The binder covers a surface of 1,4-dihydroxy-2-naphthoyl-CoA hydrolase from Burkholderiales that takes in several strands, a short helical stretch and the neighboring loops.

Target sequence: MEESSFFEVEKLIRFQHCDPAGIVFYPQYFVLFHELIEDWFGKGLGVDYGSFISSQRLGIPTVHLECNFAAPSKIGDVLTFRLAVRKLGSTSIALSLSACDKDQVRVHVNQTVVLLSLESRQPQPISADLRSRMSSFLVAEQTA

The starting minibinder has 64 residues: SNYDLDRVPIKLKHKGKVVEFSIPMSEYEAAMNRKVTERAIKSLFKNGKINKAEFEMLKKLFLQ

Modelled complex:
Amino acid sequence: MEESSFFEVEKLIRFQHCDPAGIVFYPQYFVLFHELIEDWFGKGLGVDYGSFISSQRLGIPTVHLECNFAAPSKIGDVLTFRLAVRKLGSTSIALSLSACDKDQVRVHVNQTVVLLSLESRQPQPISADLRSRMSSFLVAEQTA
Amino acid sequence: SNYDLDRVPIKLKHKGKVVEFSIPMSEYEAAMNRKVTERAIKSLFKNGKINKAEFEMLKKLFLQ
Repeated sequence: MEESSFFEVEKLIRFQHCDPAGIVFYPQYFVLFHELIEDWFGKGLGVDYGSFISSQRLGIPTVHLECNFAAPSKIGDVLTFRLAVRKLGSTSIALSLSACDKDQVRVHVNQTVVLLSLESRQPQPISADLRSRMSSFLVAEQTA
Repeated sequence: SNYDLDRVPIKLKHKGKVVEFSIPMSEYEAAMNRKVTERAIKSLFKNGKINKAEFEMLKKLFLQ
């Protein structure tokens, strides 16, 4: 049954994320979103990210990024970080990532990554097993 | 469907303003470092990929 296709984590905005005025330093969002992707692998997909890199020798380099900085966030904010899969290609995964305070979107990202062999530096087909796991987070185009 | 794995095309939107550019993958992966971010923004300006107003905006947002 499920209509919930989001992977979500709440994150506290800390001093390390901010400029001296206490406003989130925008490159830190990409660190926070990468952490969300890693958590999604572990907790959402059941795939240990360290083993994915170290043992399977796979990576997911970013090949396209669109980011909307819709509203600032500050030290002490607790934001909901959400991930959904917009599209699964043969070797690519298109993601929708957001950081929200309740209904207010602070940052939204459309990010496409490619499954890549770290040995050959060639794109790899997403395995049937991994594709099945990622499909649990696939959302309809109009919701994204 | 063929992706350029050496560069990352990026589109940023802030307060209705849009900046589009690309950076080397190595710089994208290192962007969490403030000095790498500073270098990337300065390079975009020197190479005419962003104008003066966009340069000042990115400095305020990213190099605070």

None of these binders has been made or assayed, so all structures and outcomes are predictions. Each design changes the baseline, the best binder so far. Residues belong to the binder unless marked as the target's.

## Design 1

What does K11E/F62Y do to the starting binder?

Result: The pair is expected to hurt. It reverses a charge in strand 1 and adds a hydroxyl in helix 2. Neither binder docks reliably, so contacts offer no explanation.

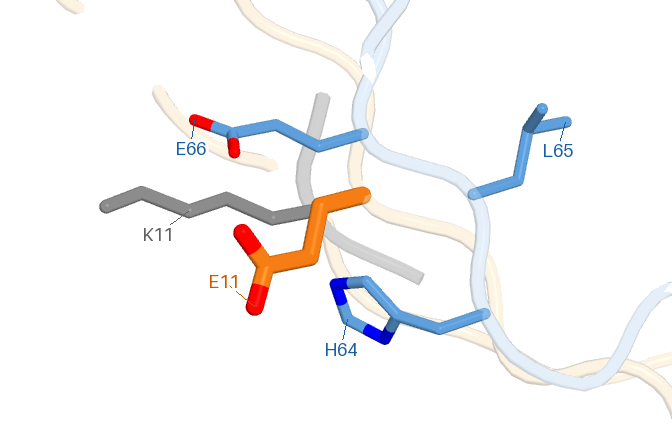
K11E near target H64, L65 and E66, with the old side chain gray, the new one orange and the target's residues blue. Dashes in these pictures mark polar contacts in a single prediction; the text follows the consensus of the predictions, so the two can differ.

## Design 2

How does the loop change M25R fare?

Result: Predicted affinity is higher, and this becomes the baseline. The binder now takes a defined position, with R25 hydrogen-bonding to the backbone of target T62. Arginine has side-chain donors that methionine lacks, which may anchor the loop.

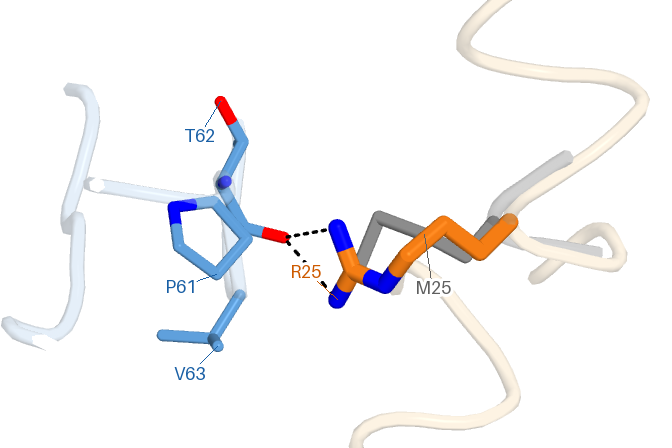
M25R beside target P61, T62 and V63.

## Design 3

What follows from replacing two aromatics, Y28Q/F62L?

Result: Predicted affinity is much lower. In the baseline, loop residue Y28 rests on target T62, and F62 of helix 2 sits among target Y26, P27, F30 and F69. The variant's placement is uncertain, plausibly because both packing rings are gone.

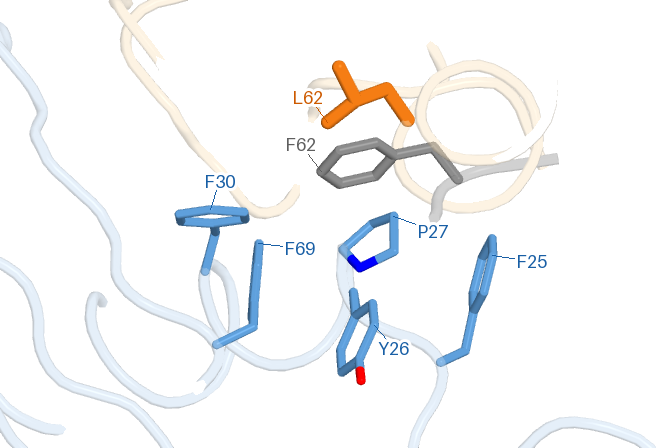
F62L with target F25, Y26, P27, F30 and F69.

## Design 4

Does A31V/L61F, enlarging a residue in each helix, help or hurt?

Result: It is expected to hurt. Beforehand, A31 grazes target P27 and L61 lies against target Y26. Larger groups might crowd this area, but their positions cannot be established.

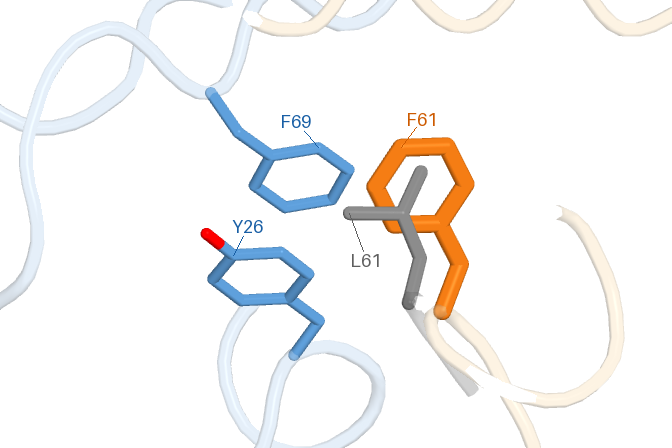
L61F near target Y26 and F69.

## Design 5

How does K13W/L61I compare?

Result: It scores below the baseline and docks ambiguously. K13 in strand 1 pairs its backbone with target C67 and F69 and touches target N68. A bulky indole there, or a branched isoleucine beside target Y26, could disturb the fit.

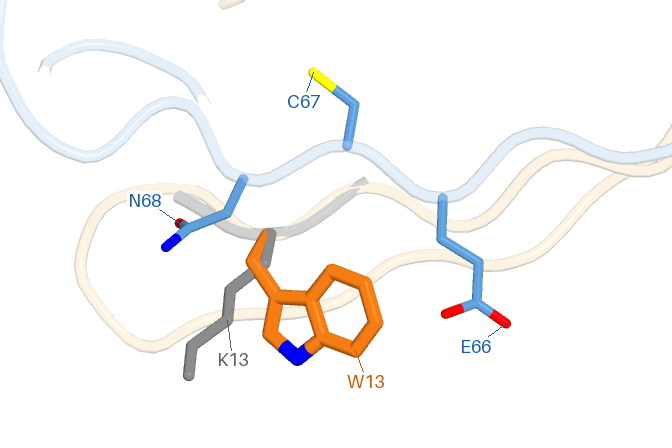
K13W with target E66, C67 and N68.

## Design 6

What is the effect of K11R/A31E?

Result: It is predicted to be strongly deleterious, leaving no dependable binding position. Baseline K11 pairs with the backbone of target L65 and C67 and lies against target E66. Arginine keeps that positive charge, while E31 adds a negative one near nonpolar target P27. Either change could be responsible.

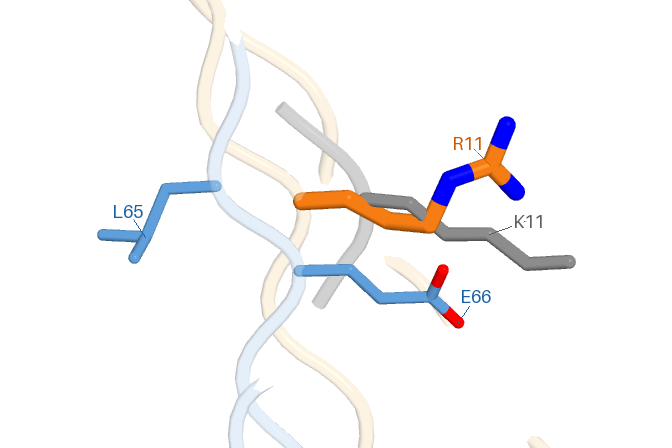
K11R beside target L65 and E66.

## Design 7

What happens with K13L/M32F?

Result: Predicted affinity is lower. L13 keeps lysine's backbone pairing and its contact with target N68. In helix 1, F32 still meets target P27 but trades target Q28 and V31 for F30. H14 gains a hydrogen bond to the backbone of target F69, and T37 reaches target F25, so the contacts do not readily explain the decline.

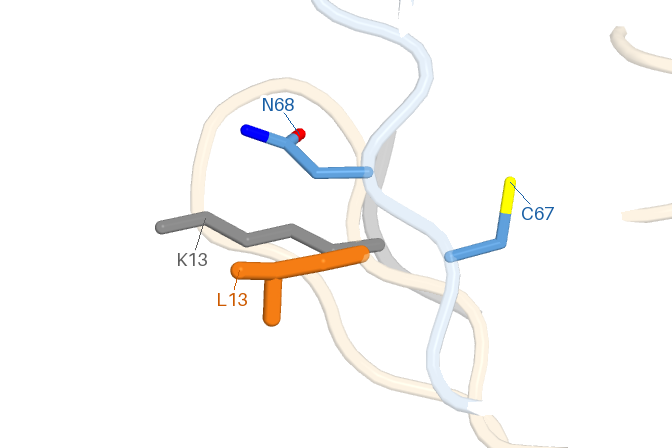
K13L beside target C67 and N68.

## Design 8

How does H14F in strand 1 fare?

Result: It scores far below the baseline. H14 leans on target F69, whereas the variant cannot be placed with confidence. Histidine's smaller size or its polarity may matter here.

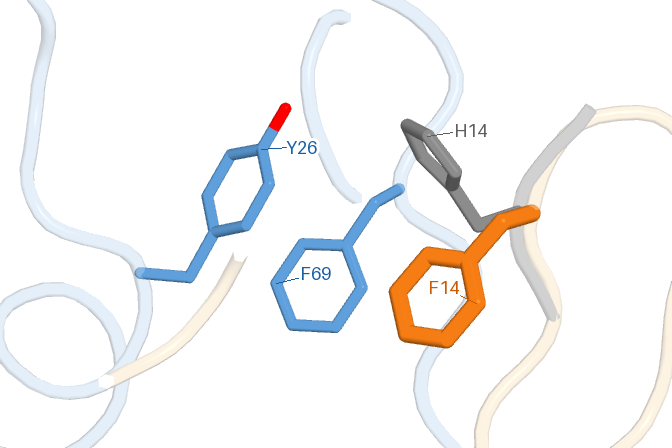
H14F near target Y26 and F69.

## Design 9

What about H14Y at the same position?

Result: It is predicted to be deleterious. Y14 retains the contact with target F69 and K13 gains a salt bridge to target E66, but F62 loses target P27. The lost packing may outweigh the new charge pair.

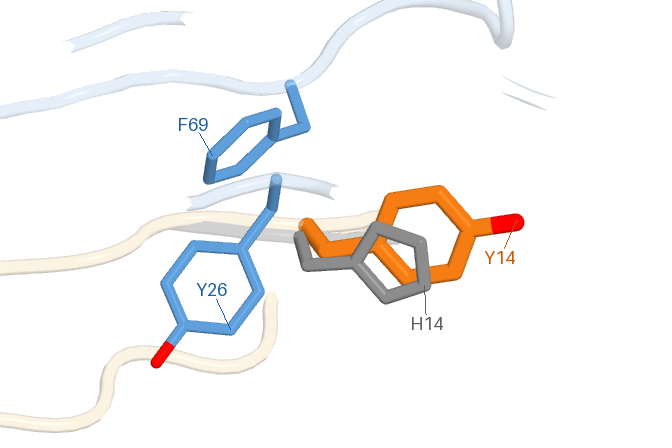
H14Y near target Y26 and F69.

## Design 10

What does N33L do in helix 1?

Result: It is predicted to destabilize the complex greatly. N33 has no persistent target contact and the variant has no reliable placement, so the cause is unclear.

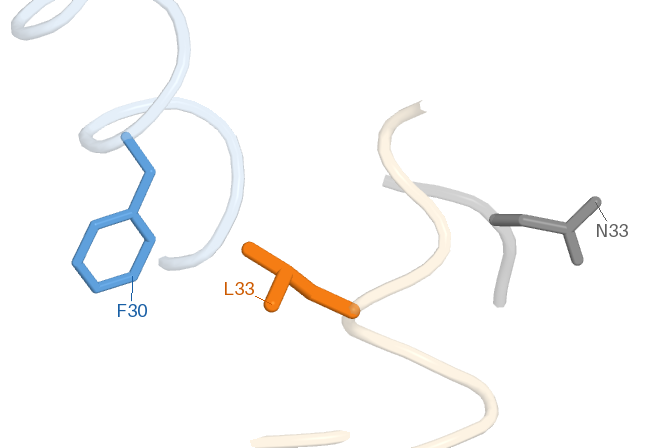
N33L near target F30.

## Design 11

What happens when N33L is combined with a strand 1 change, as V8I/N33L?

Result: The pair is predicted to stabilize the complex and becomes the baseline. L33 now lies against target P27 and F30, nonpolar partners suited to leucine. Where V8 only brushes target T62, I8 also brushes target V63 and H64.

Elsewhere, Y3 gains target T112, and L12 gains target Y26 and C67, while Y28, M32 and L61 lose target T62, V31 and Y26, respectively. Only V8I separates this from design 10, suggesting that it helps seat the binder so that leucine can contribute.

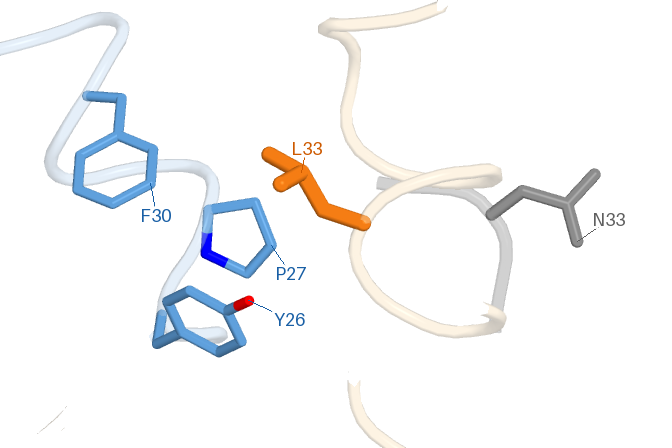
N33L with target Y26, P27 and F30.

## Design 12

How does F21L/R34M compare?

Result: Predicted affinity is far lower, and docking becomes uncertain. In the baseline, F21 of strand 2 skims target Y26, and R34 of helix 1 rests on target F25. The shorter replacements may weaken these contacts or the binder's own fold.

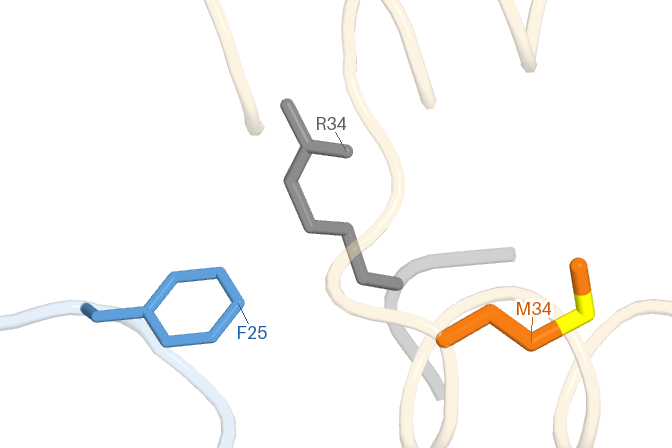
R34M beside target F25.

## Design 13

What follows from L5Y/L33I?

Result: The pair is expected to hurt considerably. Loop residue L5 lightly touches target V63, L116, R121 and P123, whereas Y5 presses on target V63, V114 and P123. I33 adds target Y26 to leucine's partners, and A30 loses target P27. These shifts do not clearly account for so large a drop.

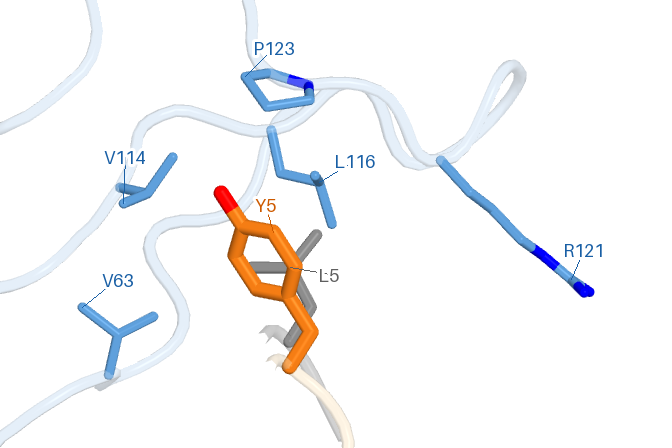
L5Y among target V63, V114, L116, R121 and P123.

## Design 14

What if Y3F/F62Y removes one hydroxyl and adds another?

Result: The design scores far below the baseline, with no trustworthy placement. Loop residue Y3 originally covers target V63, T112 and V114, and F62 meets target Y26 and F69. A hydroxyl may be awkward among those rings, but neither change is isolated.

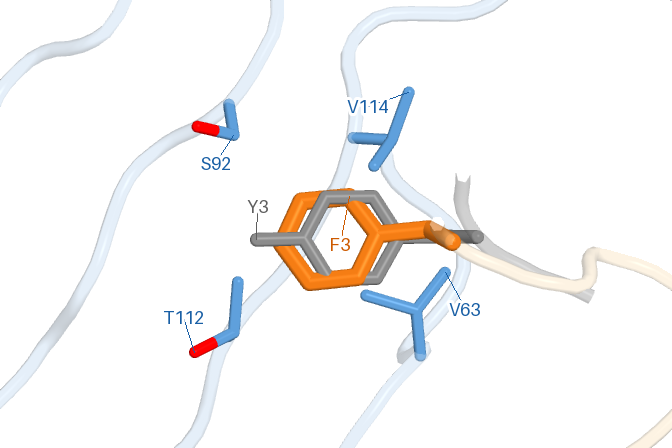
Y3F with target V63, S92, T112 and V114.

## Design 15

How does L12N/F62Y fare?

Result: It is predicted to be highly deleterious. L12 in strand 1 nestles against target Y26, C67 and F69, sharing both rings with F62. Adding polar groups to this hydrophobic cluster may be why a defined binding position disappears.

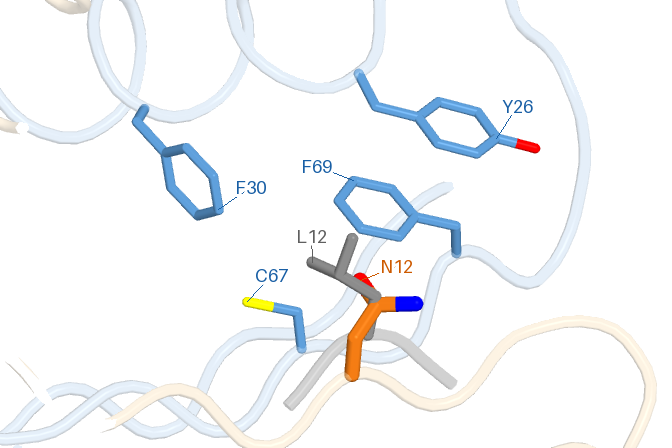
L12N with target Y26, F30, C67 and F69.

## Design 16

What does I10A/F21Y, with a change in each strand, do?

Result: Predicted affinity is much lower, and the docking is unresolved. I10 lies against target L65, a contact that alanine is probably too short to keep. The added hydroxyl at F21, which grazes target Y26, could also contribute.

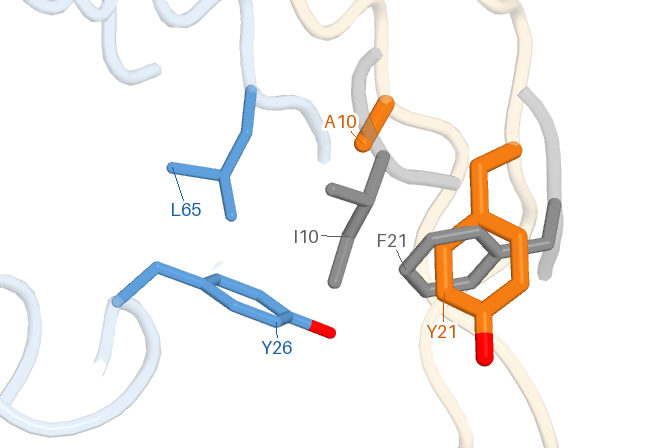
I10A/F21Y near target Y26 and L65.

## Design 17

How does H14F behave on the present baseline?

Result: It is predicted to destabilize the complex severely. Here H14 hydrogen-bonds to the backbone of target F69. F14 touches the same residue, but its ring cannot make that bond, a likely part of the cost.

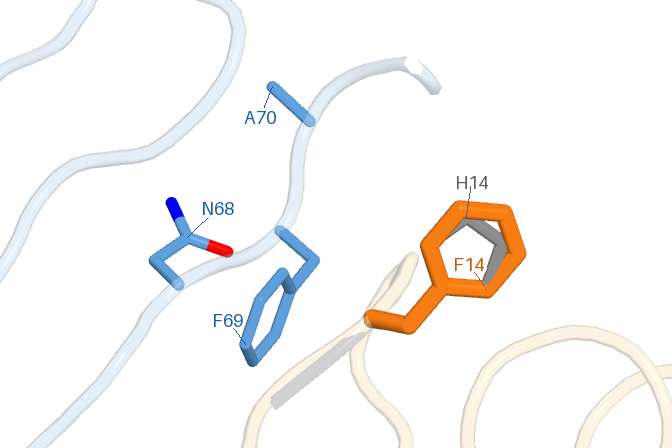
H14F with target N68, F69 and A70.

## Design 18

What is the effect of L63F in helix 2?

Result: It scores far below the baseline. Neither side chain keeps steady contact with the target, so the interface supplies no explanation.

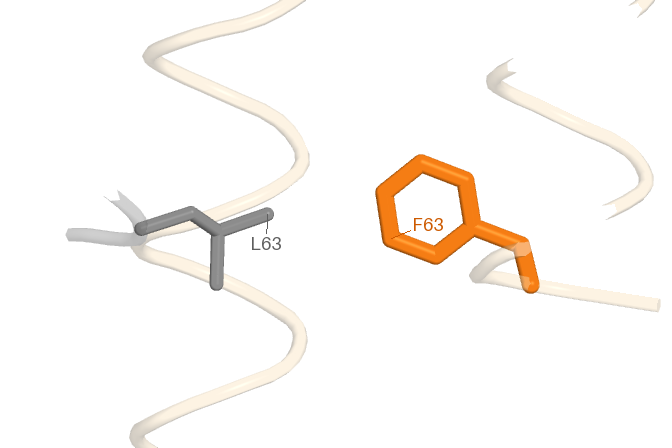
L63F, with no target residue near enough to be drawn.

## Design 19

What happens with P9S/H14Y, both in strand 1?

Result: Predicted affinity is much higher, and both changes are kept. P9 rests on target V63 and H64 and pairs with the backbone of target L65. S9 keeps that pairing, extends it to target V63, and makes further hydrogen bonds to target H64 and the backbone of target V63. Y14 exchanges histidine's hydrogen bond for packing against target F69. L5, I8 and L61 also settle onto target V114, T62 and F69, respectively.

Serine offers a backbone NH and a hydroxyl that proline lacks, a plausible source of the gain, especially as H14Y scores below its baseline in design 9. Still, neither change is tested alone in this background.

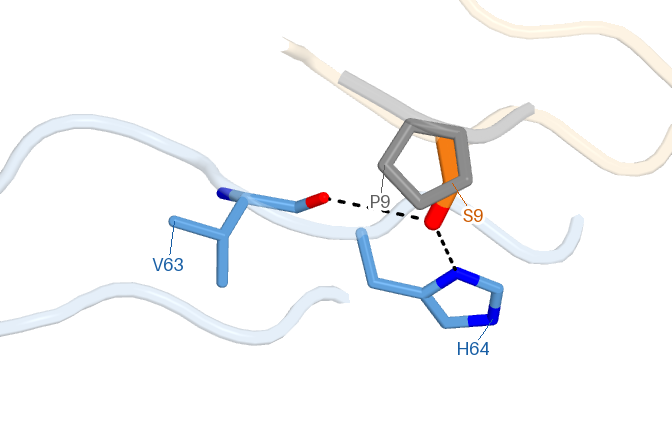
P9S beside target V63 and H64.

## What the target wants

Design 19 is the best overall. It carries V8I/P9S/H14Y/M25R/N33L, scores far above the start and has a confidently predicted interface.

Final sequence: SNYDLDRISIKLKYKGKVVEFSIPRSEYEAAMLRKVTERAIKSLFKNGKINKAEFEMLKKLFLQ

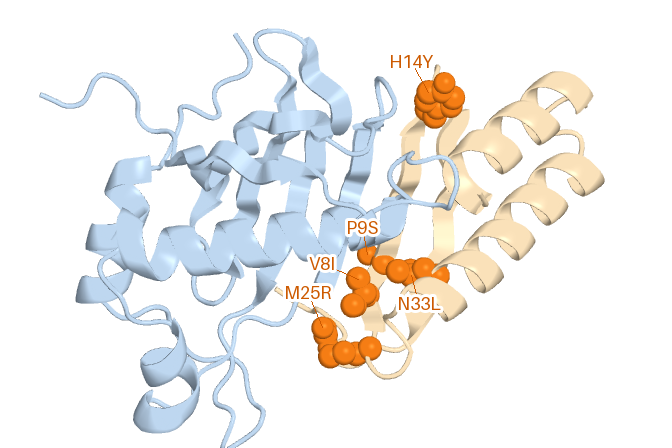
The final complex, with the target pale blue, the binder pale orange and side chains that differ from the start as orange spheres.

The predictions favor a binder strand whose backbone, at S9, K11 and K13, pairs with the target strand from V63 to F69. A small polar residue appears to suit position 9 better than proline. Between these positions, hydrophobic I8, I10 and L12 meet target T62, L65 and C67, while K13 offers a positive charge to target E66 and R25 bonds to the backbone of target T62.

They also favor nonpolar cover on both flanks: L12, L33, L61 and F62 over the target's Y26, P27, F30 and F69 patch, and Y3 and L5 around target V114. L33 and Y14 come out ahead only alongside V8I and P9S, respectively.

The predictions argue against phenylalanine at 14 or 63. Less certainly, since the evidence comes from paired changes, they also disfavor shrinking I10, making L12 polar, or replacing F62 with leucine or tyrosine.